# A nanobody against a Paenibacillus phosphopantetheine-binding protein

The target is a phosphopantetheine-binding protein from Paenibacillus: MGNVEQIVLNSYRKVLEDSGRDTNVSLDVVIGRNTGLDSLGLVNLMVEIEEALDITLESVLIEIRQSIMLFELVPLVERALKESMS

The starting nanobody, numbered sequentially along its chain: EVQLQASGGGLVQAGGSLRLSCAASGSTVDFLPMAWYRQSPGKERELVAKSVLGLTKYADSVKGRFTISNDAAKNTVDLQMNSLKPEDTAVYYCNAKDILRTRPSGDGEDVWGQGTQVTVSS

Predicted structure:
Amino acid sequence: MGNVEQIVLNSYRKVLEDSGRDTNVSLDVVIGRNTGLDSLGLVNLMVEIEEALDITLESVLIEIRQSIMLFELVPLVERALKESMS
Amino acid sequence: EVQLQASGGGLVQAGGSLRLSCAASGSTVDFLPMAWYRQSPGKERELVAKSVLGLTKYADSVKGRFTISNDAAKNTVDLQMNSLKPEDTAVYYCNAKDILRTRPSGDGEDVWGQGTQVTVSS
């Protein structure tokens, strides 16, 4: 498992824990209300990822909002990380 | 629990080199976002270099002179400092983000090592 994958998964678990949900999850989930990733949940997830990596996700914000599956965020976060570290 | 110990500081003449090392325990350095900061008297602590998942970034004032690298065998994050200037004189601190610990606040947990003094004489 790649390191960005682990960070996204850990960040998702933090969002779920903060909202009182079961944290036994994977990246193979649909982004939506039923998985804790409604609009607020997704914003909270982005904040957790930004804090964990000390980056901004602004350059990929639109693509994150268009994502259907959580694993789709991994390449987006990788790109934002690469841009931030350049 | 991640713990950090910085070493390698000292007195060096301008133009010289030093290598700082930040030893980590409780996790592997390749997994953690790691950074070196420095603080001169009367100034705020400033970022010198950071290493995140194999990518590196440097403050403009040290680009081309300093190199951050991970040493998996020693579980350290090292800062090679070349072409040192008197302006580099500071206490240097290593920092890690402990991404494996959950925090209620939503902030990443910063872990700091003790500082190591670098003094560059003219």

All structures and outcomes here are computed predictions, untested by experiment.

## CDR3 and CDR1

The first round makes three substitutions in the binder's CDR3: Asp98 to Thr, Gly106 to Tyr and Asp107 to Gly. The starting design has no reliable pose, so the old residues have no contacts to assign. The predicted outcome for binding is an improvement. Tyr106 and Gly107 graze the target's Glu51, while Thr98 finds no stable partner. Shedding negative charge may suit this acidic target, though no single substitution can be credited. This variant becomes the template, the design on which further changes are made.

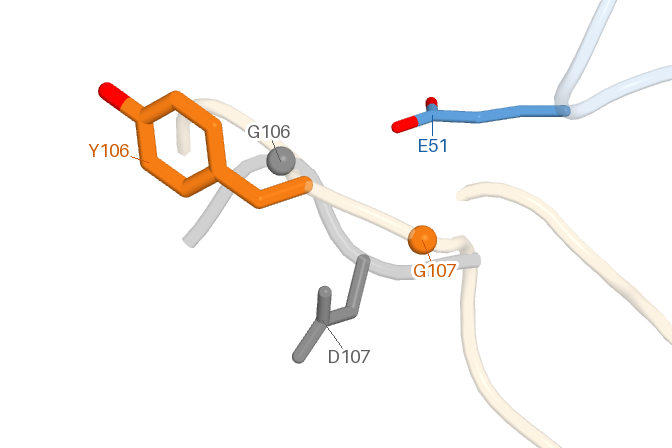
Asp107 to Gly and Gly106 to Tyr near Glu51, with the old binder overlaid on the new pose; old side chains are gray, new ones orange and target residues blue. Each close-up shows one of several predicted models, with close polar atoms joined by dashes; some don't hold up in repeat predictions, and the text doesn't count them.

Next come Leu32 to Tyr in CDR1, with Gly108 to Ile and Asp110 to Asn in CDR3. Of the old residues, only Gly108 reaches the target, brushing Glu51. In this variant, the predicted interaction is strengthened. The pose shifts: Tyr32 rests on the target's Ile7 and Ile108 on its Ala52, while Asn110 makes no lasting contact. The binder's Lys97 now hydrogen-bonds to the target's Glu51 backbone, and Ile99 moves from the target's Ala52 to Asn10. Added hydrophobic contact plausibly favors the new arrangement, and all three substitutions enter the template.

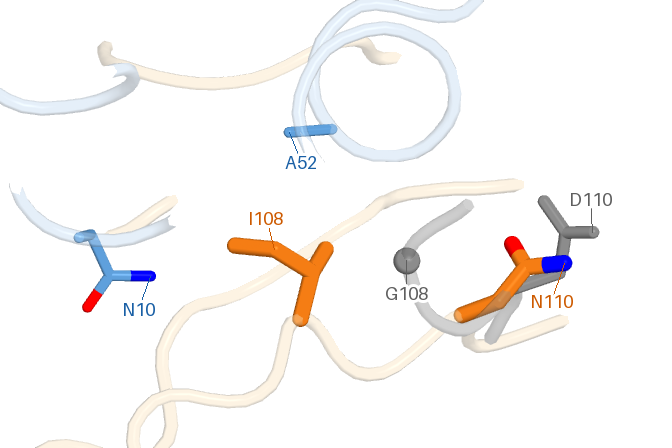
Gly108 to Ile and Asp110 to Asn with the target's Asn10 and Ala52, the old binder overlaid on the new pose.

The third round tries Tyr32 to Trp, Tyr106 to Leu and Gly107 to Ser. In the template, Tyr32 lies on the target's Ile7 and Gly107 skims its Lys14. Tyr106 lies against the target's Asn10, Arg13, Lys14 and Thr23, with backbone hydrogen bonds to Asn10 and Glu17. With these changes, the binder is predicted to bind less avidly. Trp32 and Ser107 hold no steady contacts, and Leu106 keeps only Asn10. The lost packing probably costs something, but the effects cannot be separated, and the template stands.

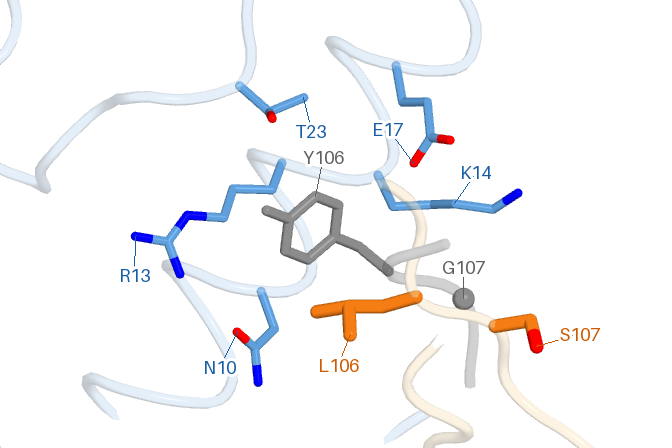
Tyr106 to Leu and Gly107 to Ser beside the target's Asn10, Arg13, Lys14, Glu17 and Thr23.

## The target's terminal helices and Glu51

In CDR2, Lys57 to Glu replaces a residue that leans on Met85 and hydrogen-bonds to the Ser84 backbone, both in the target's C-terminal helix. The computed outcome is a decline in binding. Glu57 keeps the Met85 contact but loses the hydrogen bond. A helix's C-terminal end tends to disfavor negative charge, which may explain the result. Lys57 stays.

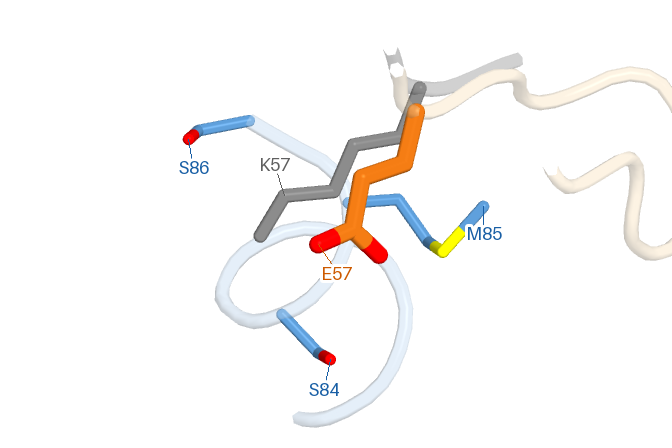
Lys57 to Glu beside the target's Ser84, Met85 and Ser86.

Tyr106 to Lys then changes, on its own, the ring lying along Asn10, Arg13 and Lys14 of the target's N-terminal helix. The modelled interaction is weakened. Lys106 finds no stable contact, and the binder's Lys97 trades the target's Glu51 backbone for a salt bridge with Asp54. A flexible cation is presumably a poor match for a site flanked by arginine and lysine, and the template keeps its tyrosine.

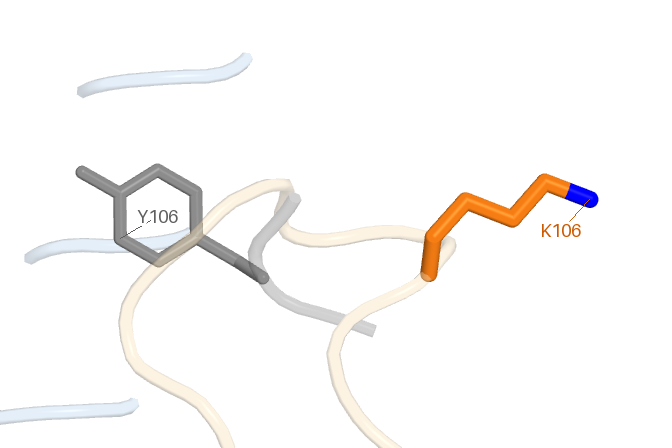
Tyr106 to Lys, with the old binder overlaid on the new pose and no target residue close enough to draw.

Tyr106 to Trp puts a larger ring at the same site. With it, the binder is expected to bind about as before. Trp106 covers the target's Asn10, Arg13, Lys14, Glu17 and Thr23 and keeps the backbone hydrogen bond to Glu17. Either flat ring can apparently lie on the aliphatic stems of these long side chains. The template is unchanged.

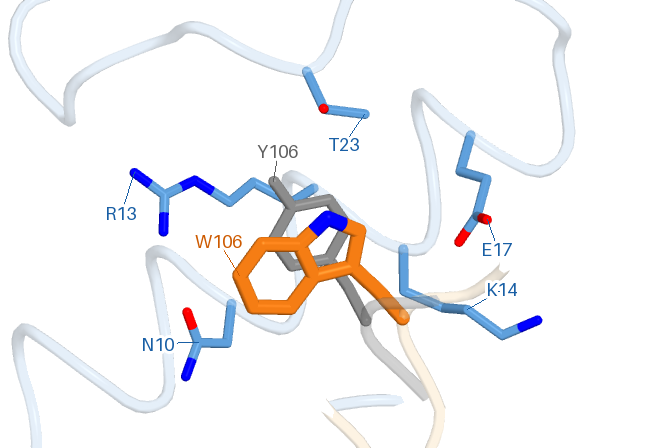
Tyr106 to Trp against the target's Asn10, Arg13, Lys14, Glu17 and Thr23.

Lys97 to Ser shortens the CDR3 side chain that hydrogen-bonds to the target's Glu51 backbone. The predicted outcome is a steep decline, and the binder no longer settles into a reliable pose. Serine probably cannot reach that backbone, and it lacks a charge to complement the acidic surroundings. Lys97 is retained.

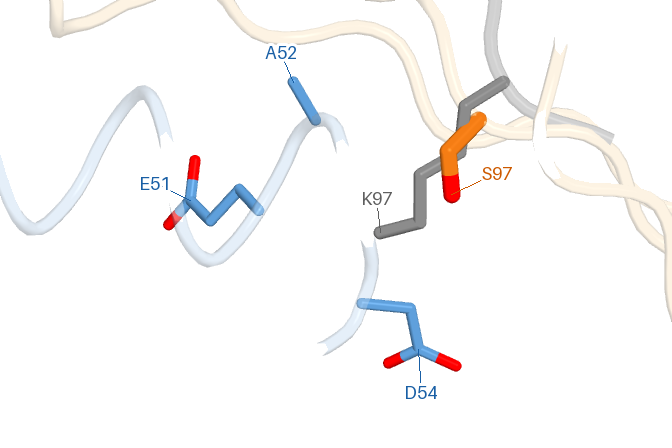
Lys97 to Ser near the target's Glu51, Ala52 and Asp54, with the variant overlaid on the earlier pose.

The eighth round combines Leu53 to Asn and Thr56 to Lys in CDR2 with Tyr106 to Val. The binder's Leu53 nestles against the target's Asn3, Leu53 and Leu81, Thr56 grazes its Met85, and Tyr106 lies along its N-terminal helix. In this variant, the predicted interaction is greatly weakened, and no dependable pose remains. Putting a polar residue among leucines and removing the ring could both contribute. None of the three is kept.

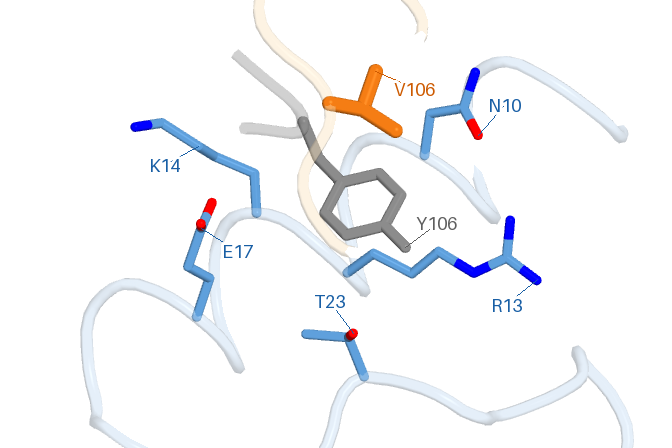
Tyr106 to Val with the target's Asn10, Arg13, Lys14, Glu17 and Thr23.

Lys57 to Tyr returns to the binder residue touching the target's Ser84 and Met85. With tyrosine there, binding is predicted to be about the same. Tyr57 rests on Met85 and, like glutamate, loses the Ser84 hydrogen bond. That bond therefore looks dispensable, and glutamate's charge is the likelier cause of the earlier decline. The template keeps Lys57.

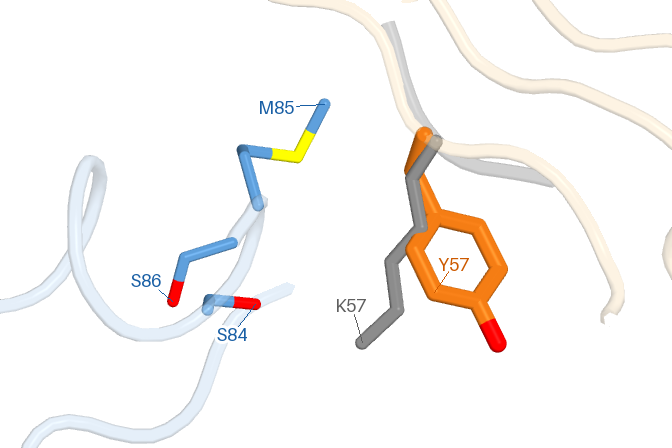
Lys57 to Tyr beside the target's Ser84, Met85 and Ser86.

Ile99 to Leu reshapes a CDR3 side chain that sits against the target's Asn10. The computed outcome is an improvement in binding. Leu99 reaches the target's Ile7 as well, probably because branching farther from the backbone fits this helix face better. Nearby, Tyr32 gains a hydrogen bond to the target's Gln6, Tyr106 settles against its Glu17, and the backbone bond to its Asn10 passes from Tyr106 to Gly107. Leu99 joins the template.

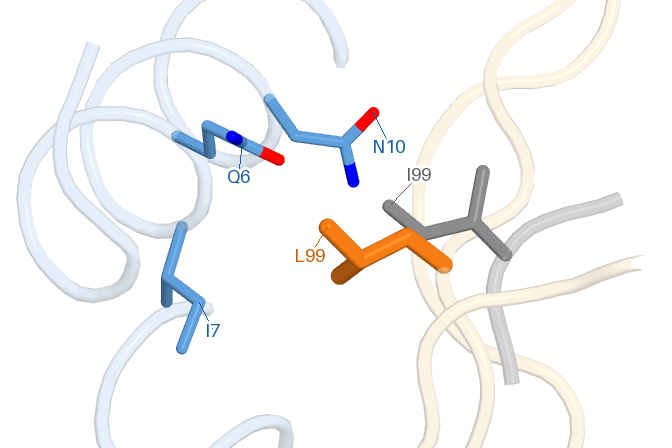
Ile99 to Leu beside the target's Gln6, Ile7 and Asn10.

## Contacts across the three CDRs

Round eleven makes Asp30 to Lys, Leu55 to Ile and Leu100 to Glu, one in each CDR. Asp30 and Leu100 only brush the target's Gln6 and Asn10, respectively, whereas Leu55 sits against its Leu81, Lys82 and Met85. The predicted interaction is sharply weakened, leaving no reliable pose. Isoleucine may fit that helix poorly, or the altered charges may be responsible. The template stands.

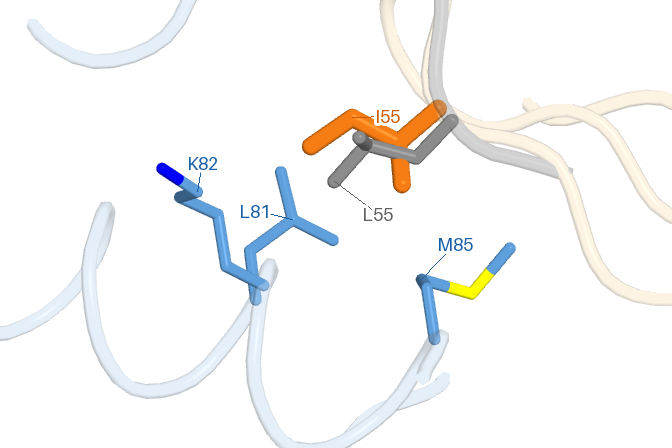
Leu55 to Ile with the target's Leu81, Lys82 and Met85.

Asp30 to Asn, Ser105 to Arg and Tyr106 to Phe follow. Asp30 skims the target's Gln6, the backbones of Ser105 and Tyr106 hydrogen-bond to its Glu17, and the ring covers its Arg13, Lys14, Glu17 and Thr23. With these substitutions, the binder is expected to bind much as before. Asn30 has no steady partner and Tyr32 loses the target's Asn3 and Gln6, but Arg105 and Phe106 reproduce the old contacts. The bond at 105 uses the main chain, which may explain the tolerance. The template is unchanged.

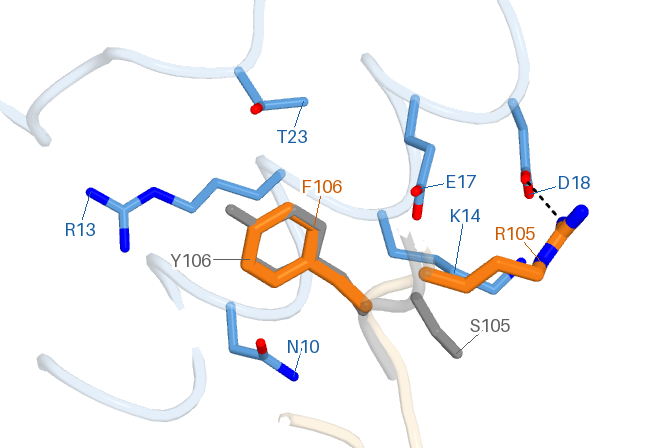
Tyr106 to Phe and Ser105 to Arg near the target's Arg13, Lys14, Glu17 and Thr23.

Pro33 to Tyr alters a CDR1 residue resting on the target's Leu53. The predicted outcome is a large improvement. Tyr33 lies against the target's Asp54 and hydrogen-bonds to it. Its neighbor Tyr32 leaves the target's Asn3 and Gln6 for Ala52, bonding to that residue's backbone, and the binder's Val52 now meets the target's Leu53. Tyrosine offers reach and a hydrogen-bond donor that proline lacks, and removing proline may also let the loop resettle. Tyr33 is carried forward.

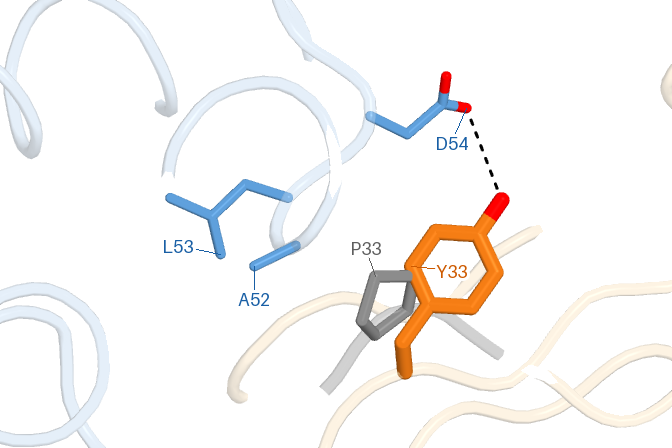
Pro33 to Tyr beside the target's Ala52, Leu53 and Asp54.

Tyr106 to Phe is now tried alone, on the ring covering the target's Arg13, Lys14, Glu17 and Thr23. In this variant, the modelled interaction is preserved. Phe106 keeps that packing and the backbone bond to Glu17, suggesting that the ring matters and the hydroxyl adds little. Tyr106 remains in the template.

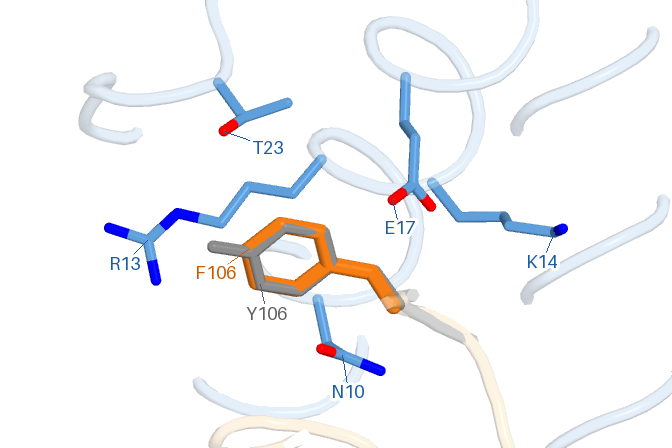
Tyr106 to Phe against the target's Asn10, Arg13, Lys14, Glu17 and Thr23.

Arg101 to Lys changes a CDR3 residue that hydrogen-bonds to the target's Gln6. With lysine, the binder is predicted to bind about as avidly. Lys101 loses that bond and merely grazes the target's Asn10, so the bond seems to contribute little. The template keeps Arg101.

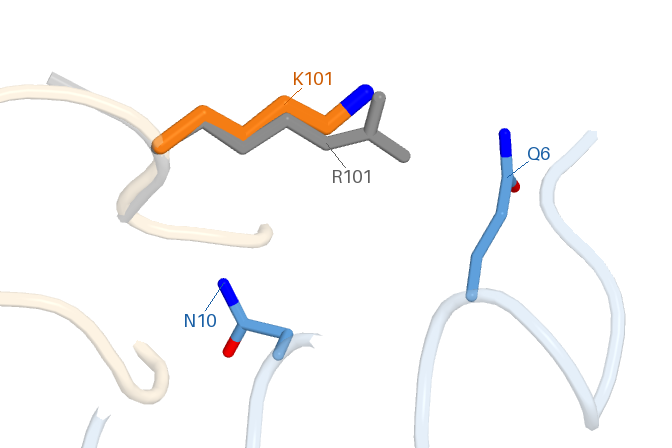
Arg101 to Lys near the target's Gln6 and Asn10.

Another round combines Leu55 to Phe, Tyr106 to Arg and Gly107 to Arg. Leu55 contacts the target's Leu81, Lys82 and Met85, Tyr106 covers its site beside Arg13 and Lys14, and the Gly107 backbone bonds to the target's Asn10. The computed outcome is a large decline in binding. Phe55 keeps leucine's partners, but Arg106 exchanges the ring's packing for a salt bridge with the target's Glu17. Arg107 only brushes Asn10, and Ser105 loses its backbone bond to Glu17. The salt bridge apparently cannot offset these losses, though the individual effects are unresolved. The template stands.

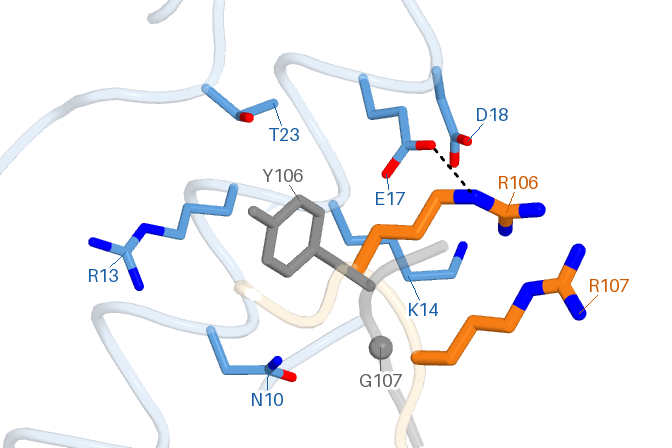
Tyr106 to Arg and Gly107 to Arg near the target's Asn10, Arg13, Lys14 and Glu17.

Lys97 to Thr again replaces the binder's link to the target's Glu51 backbone. The predicted interaction is greatly weakened. Thr97 makes no lasting contact and, like serine, probably lacks the necessary length and charge. Lys97 stays.

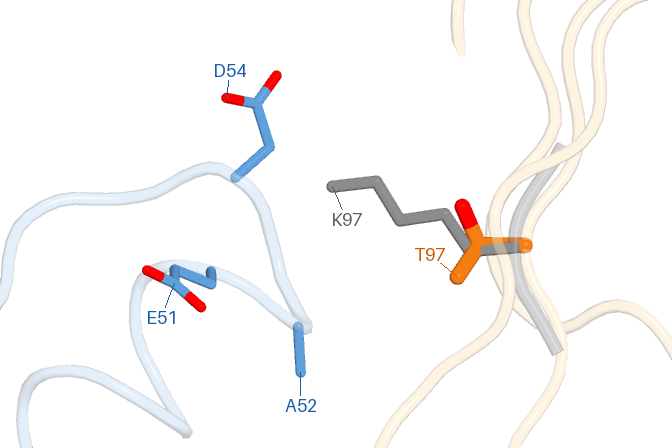
Lys97 to Thr near the target's Glu51, Ala52 and Asp54.

## What the target wants from a binder

The best design is the template formed by Pro33 to Tyr, which has a confidently modelled interface and is predicted to bind far better than the start: EVQLQASGGGLVQAGGSLRLSCAASGSTVDFYYMAWYRQSPGKERELVAKSVLGLTKYADSVKGRFTISNDAAKNTVDLQMNSLKPEDTAVYYCNAKTLLRTRPSYGIENVWGQGTQVTVSS

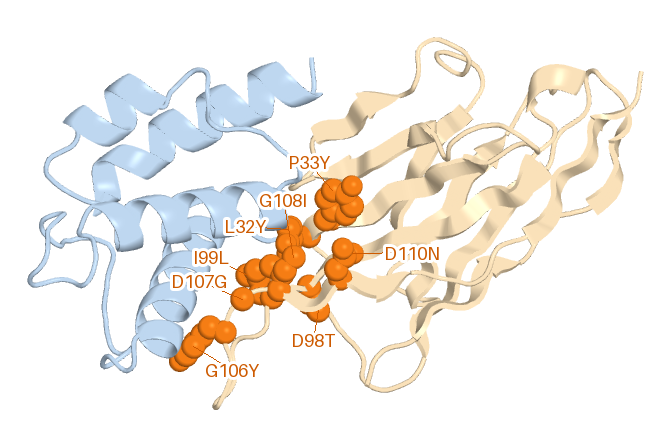
The whole final complex, with the target pale blue, the binder pale orange and side chains that differ from the start as orange spheres.

Around the target's Glu51 to Asp54, the predictions favor hydrogen-bond donors with reach. The binder's Lys97 meets the Glu51 backbone, Tyr32 the Ala52 backbone and Tyr33 Asp54, which also forms a salt bridge with the binder's Lys50. Lys97 and Tyr33 have the strongest support from single substitutions.

Along the target's N-terminal helix, they favor leucine at binder position 99, against Ile7 and Asn10, and an aromatic ring at 106, whether Tyr, Phe or Trp. Backbone hydrogen bonds from CDR3 to the target's Asn10 and Glu17 accompany this packing. In CDR2, Val52, Leu53 and Leu55 together cover the target's Leu53, Leu81 and Met85, so hydrophobic side chains look appropriate, although none was tested alone.

The predictions disfavor short polar residues at binder position 97, glutamate at 57 and lysine at 106, and every other variant lacking a ring at 106 also fares worse once that ring is seated. They tolerate lysine at 101 and tyrosine at 57, where the original side-chain hydrogen bonds appear expendable.